Designing a minibinder for a HutD-family protein

The target is a HutD-family protein from Clostridia.

Target sequence: MELRHLTPDDYRTSRWSGGETCELLLLPEGTSYAERSFSLRVSSATVEDTHSVFTSLPGVRRFLSPLDGTLHLRHDGGSEITLAPLAVHAFDGGAHTECTGRARDFNLMLRGVSGSLRHVLGGTQTLTHDGIYGFFLPQGGVCAVNGDVHTLRPFDLLVLSRGRGACVTLPDTDALCFDAAL

Starting binder: SRIPPDFDGDRVAVEDLVPLSEADAQAVLDARAAGDVRGLSDELADVVRDPVAFVPIRDPAGRTVYYRLRKD

Structure prediction before any mutation:
Amino acid sequence: MELRHLTPDDYRTSRWSGGETCELLLLPEGTSYAERSFSLRVSSATVEDTHSVFTSLPGVRRFLSPLDGTLHLRHDGGSEITLAPLAVHAFDGGAHTECTGRARDFNLMLRGVSGSLRHVLGGTQTLTHDGIYGFFLPQGGVCAVNGDVHTLRPFDLLVLSRGRGACVTLPDTDALCFDAAL
Amino acid sequence: SRIPPDFDGDRVAVEDLVPLSEADAQAVLDARAAGDVRGLSDELADVVRDPVAFVPIRDPAGRTVYYRLRKD
């Protein structure tokens, strides 16, 4: 097992035309979003009530959660989907997706690998397979991994590689947790 | 490049999208495959060089339409 405690100093910040994007994690190492060579991308963007459209990413599964506001999505001209804070919405990266609303969000992209993003509140987990696991605490908090303490600030990311058998204890606060079969 | 390297192309404001003709989009795709921008306008050559400036969007009919980012 390998553990990485990522902080804002580790992230790449960039602009999009309706706000700021922070790329927290991109795997495998040395891949890029621009070349579509990644298997896993974690990002967080501000959405400042700009009407936007997502780039079509065929073969990518997407998970999106607002951290602190409300986002409105529409896929392929369908019904509006309203996402409250910490709601997790999974969708096809290849779809036509439009977005409005005002929030900072949390995005997981998975390309060619299985996985999920979930909202949890506290608890102890034993991780069941070798893969990538991530823990993000919107309000910050103290986690334990195999009894070792890790203090996360609100924008930190805790990443476990080959985490099978690890015991993770989350504080009694909101967490966004992801896993991927890398 | 006219698009900074730190531009995130995952989401784009609708007002910043400029549609490319099918011919221009194909020219960009061909130039990327060949690694060569000779014969392209400066505008299309910039699109070839800046991966995030070439924005594929699926339309309601399920077809991919390519856009470039508006420059200002």

The structures and binding effects described here all come from computation, not from measurement.

Round 1 tries V12W in the binder's first strand, where the valine pairs its backbone with target V53. The modelled interaction gets stronger, and this becomes the running best. The tryptophan keeps the pairing and adds a hydrogen bond to target T55, a likely source of the gain.

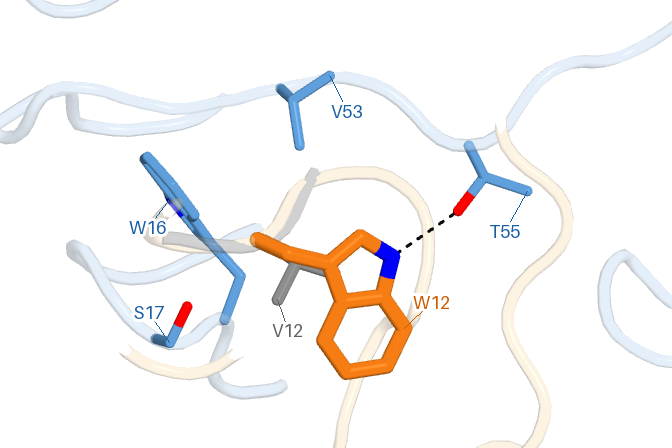
V12W beside target V53 and T55, with the old side chain gray, the new one orange and target residues blue. In every panel, a dashed line is a polar contact in that particular model; the discussion ignores those that don't recur across predictions.

Round 2 makes the loop substitution F7Y, at a ring that lies against target R15, W16 and S17. Predicted binding is essentially unchanged, so F7 stays. The tyrosine contacts target S14, R15 and W16, suggesting that either aromatic ring can cover this patch.

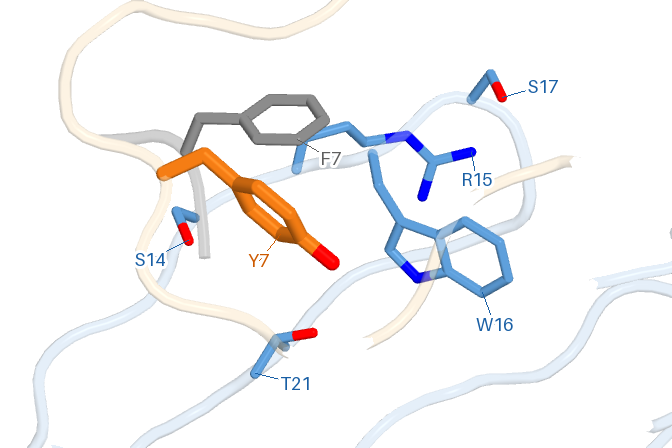
F7Y with target S14, R15, W16 and S17.

Round 3 brings I57N to the third strand, where the isoleucine rests on target V53. The modelled interaction holds level, and I57 remains. Asparagine hydrogen-bonds to target H96 and the backbone of target F54, but lost contacts, including the packing on V53, may cancel the benefit.

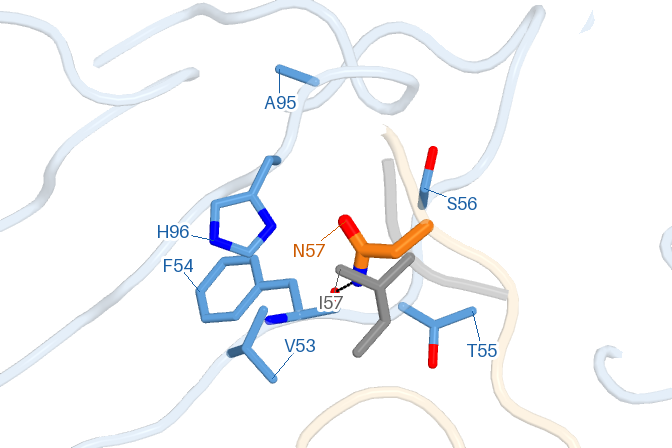
I57N among target V53, F54, S56 and H96.

Round 4 shortens that same isoleucine over target V53 with I57V. This weakens the modelled interaction. Valine still reaches V53, but probably covers it less well while offering no polar group in exchange.

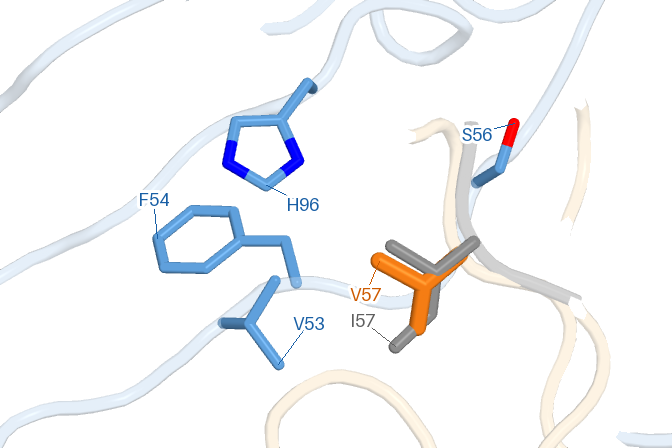
I57V near target V53, F54 and H96.

In round 5, R11F replaces a first-strand arginine that lies against target W16 and F54, forms a salt bridge with target D105 and hydrogen-bonds to target N107. The modelled interaction becomes far weaker. Phenylalanine finds nonpolar company in target W16, A45, V47 and F54, but cannot make the polar bonds. Those seem to outweigh any cost of keeping a positive charge near target R62.

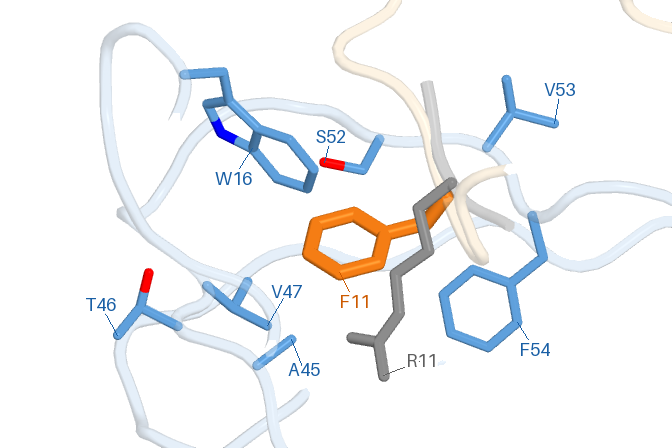
R11F with target W16, A45, V47 and F54.

Round 6 tests A13V, at a first-strand alanine whose backbone bonds to target S17. The result is a weaker modelled interaction. Valine keeps that bond and adds packing against S17, so the local contacts do not explain the decline.

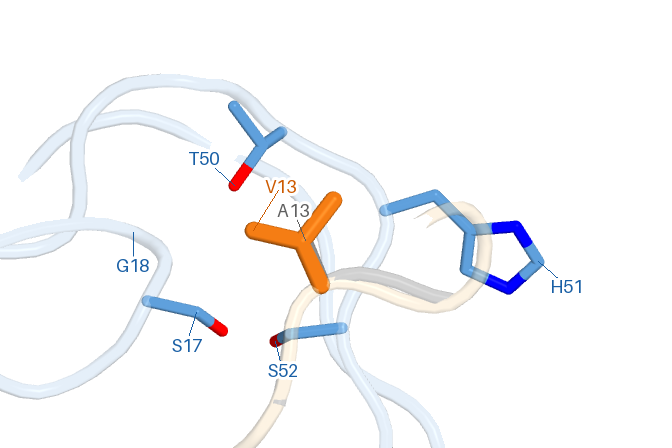
A13V beside target S17, G18 and T50.

Round 7 combines D10E/A13L/P56N. Binder D10, in a loop, pairs with the backbone of target T55 and forms a salt bridge to target R62. Binder A13 bonds to target S17, and P56 in the third strand sits on target T55. Together the substitutions leave the modelled interaction much weaker. The glutamate keeps the bridge and the leucine gains contacts, while the asparagine loses the proline's packing. That loss may matter, but no single substitution can be blamed.

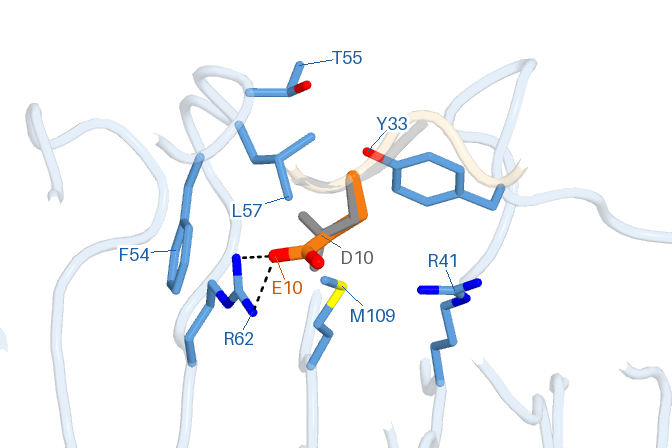
D10E with target Y33, T55, R62 and M109.

Round 8 introduces D8Q/A13H/D59S. The binder's loop residue D8 forms a salt bridge with target R41 and pairs with the backbone of target R15. Binder A13 bonds to target S17, while binder D59 only grazes target H96. Predicted binding weakens sharply. The binder shifts position, and those bonds to R41, R15 and S17 disappear, although the histidine reaches target T50. Removing the charge opposite R41 is one plausible contributor.

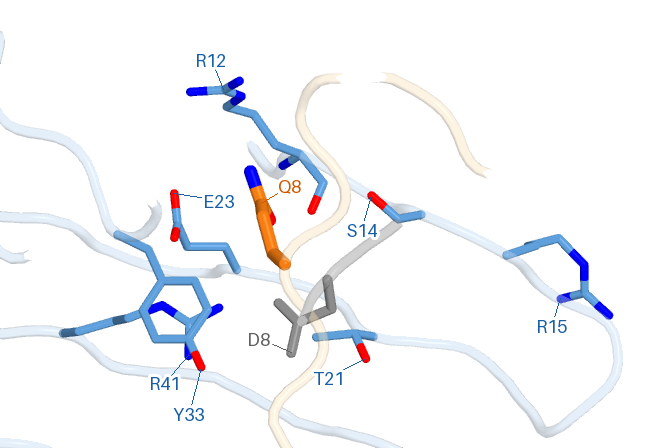
D8Q near target R15, T21 and R41.

Round 9 tries D8S/V55L/P56H, changing the aspartate that faces target R41, a third-strand valine that brushes target T55, and the proline that meets target T55 and S56. The modelled interaction is far weaker. Serine makes a backbone bond to target S14 but no salt bridge, leucine finds no lasting contact, and histidine loses the backbone pairing with target S56. Both the loop and the strand appear to loosen.

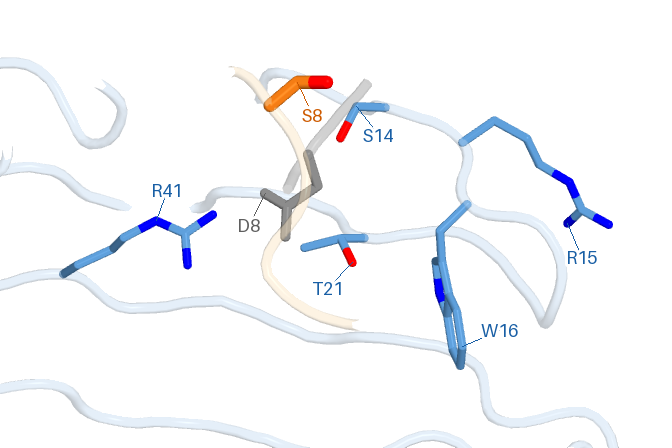
D8S with target S14, R15 and R41.

Round 10 makes R58L in the third strand. The arginine forms a salt bridge with target D76, bonds to the backbone of target G94 and leans on target A95. The modelled interaction weakens. Leucine settles against target S56 and G94, which apparently cannot make up for the missing polar bonds, and binder P56 loses contacts too.

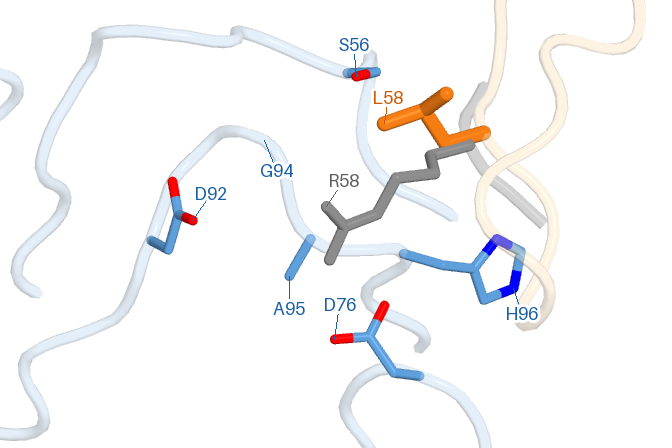
R58L among target S56, D76, G94 and A95.

Round 11 replaces the same partner of target D76 with a ring, R58F. This time the modelled interaction is much weaker. Phenylalanine lies against target S56 and P58. The lost salt bridge is again a likely cause, though the contacts do not show why it fares worse than leucine.

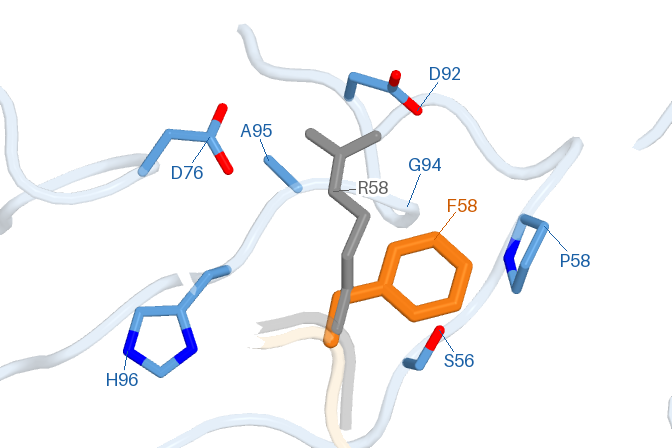
R58F with target S56, P58 and D76.

Round 12 applies F7N/G9I/D10L to the binder loop. The phenylalanine covers target W16, the glycine backbone bonds to target Y33 and T55, and the aspartate pairs with target R62. The modelled interaction weakens greatly. The binder can no longer be placed reliably, so its new contacts are unknown. Losing a ring, a flexible glycine and a charge together may be more than this loop tolerates.

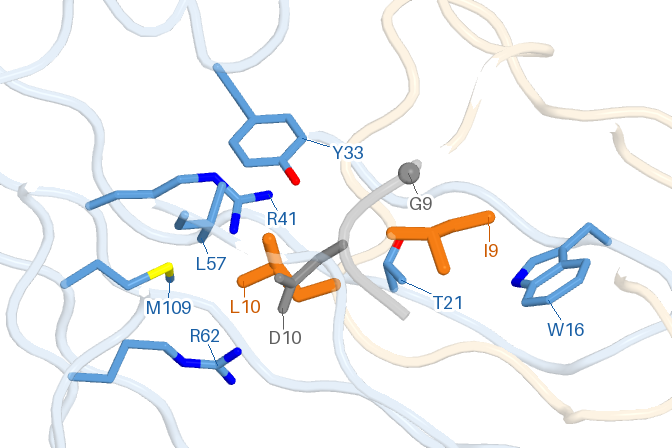
D10L and G9I with target Y33, R41, R62 and M109.

Round 13 returns to the isoleucine on target V53 with I57Q. The modelled interaction strengthens, and Q57 joins W12 in the running best. Glutamine hydrogen-bonds to target H96 and the backbone of target F54, while binder R58 gains a salt bridge to target D92. Asparagine makes these bonds without a net gain, so glutamine's extra length may let them form with less strain.

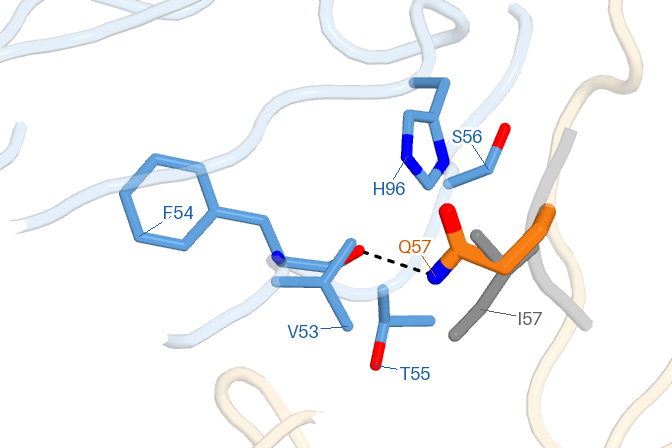
I57Q beside target V53, F54 and H96.

Round 14 tests V52I, at a loop valine touching target A34. Predicted binding stays about the same, and the valine is retained. Isoleucine touches the same residue, and its extra carbon seems to find nothing useful.

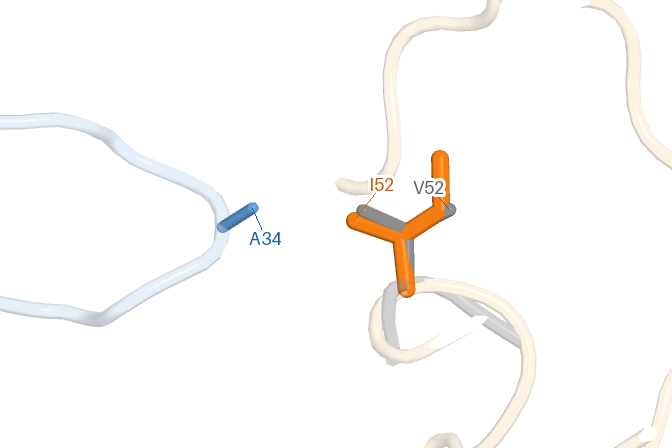
V52I next to target A34.

Round 15 combines F7Y/R11K/W12V. The phenylalanine rests on target R15 and W16, the arginine bonds to target D105 and N107, and the tryptophan bonds to target V53 and T55. A stronger modelled interaction results, and all three substitutions enter the running best. Tyrosine stays on target W16, and valine keeps the pairing with target V53. Lysine preserves the bonds to D105 and N107 while lying against target A45, V47 and F54. It may thus unite the packing seen in R11F with the charge that variant lacks, although its contribution is not isolated.

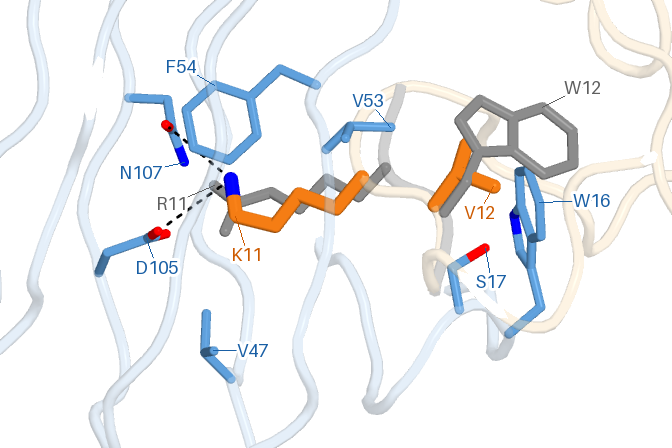
R11K and W12V with target V47, V53, F54, D105 and N107.

Round 16 makes D6P/P56A/R58K. The loop aspartate pairs with the backbone of target R15, the proline sits on target T55 and S56, and the arginine bridges to target D76 and D92. The modelled interaction comes out far weaker. Binder positions 6 and 56 lose steady contact, and the lysine only skims the surface. Proline's backbone constraints at position 6 and lysine's shorter reach could both contribute.

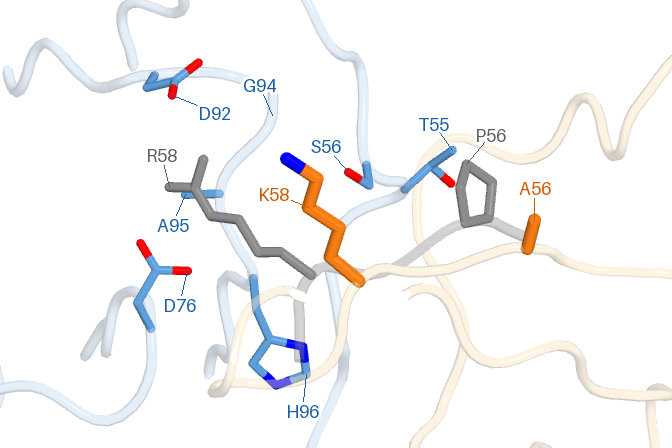
R58K and P56A near target T55, S56, D76 and D92.

Round 17 tries G9E, at the loop glycine whose backbone bonds to target Y33 and T55. Predicted binding becomes much weaker. Glutamate gains a salt bridge to target R36, but the backbone bond to Y33 goes, and binder D10 and K11 lose hydrogen bonding as well. A side chain here probably distorts the loop.

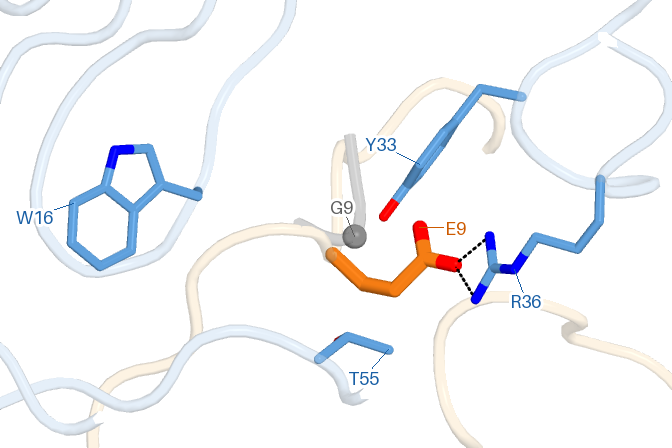
G9E with target Y33, R36 and T55.

The overall best is the design from round 15, with a far stronger modelled interaction than the start. It carries F7Y/R11K/I57Q, with position 12 back to valine.

Final binder: SRIPPDYDGDKVAVEDLVPLSEADAQAVLDARAAGDVRGLSDELADVVRDPVAFVPQRDPAGRTVYYRLRKD

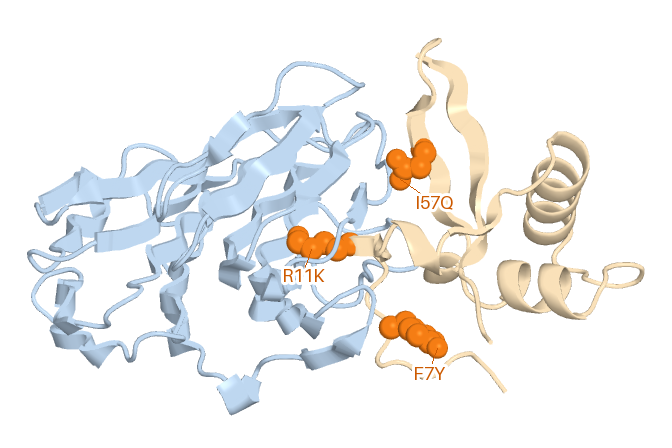
The final complex, with the target pale blue, the binder pale orange and side chains that differ from the start as orange spheres.

The predictions favor a binder that holds this target mainly through two stretches. In the first, they favor an aromatic ring at position 7 over target W16 and glycine at 9. Aspartates at 8 and 10 complement target R41 and R62, though both are only changed in combinations. Position 11 suits a long, positive side chain that reaches target D105 and N107. Position 12 pairs through its backbone and accepts valine or tryptophan, while alanine fares best at 13.

In the second stretch, the predictions favor glutamine at 57, bonding to target F54 and H96, and arginine at 58, facing target D76 and D92. Proline at 56 also looks worth keeping, on the evidence of combined substitutions. They argue against trading the charges at 11 or 58 for hydrophobic bulk, shrinking 57 to valine, or adding a contact at 9 at the expense of the loop's backbone hydrogen bonds.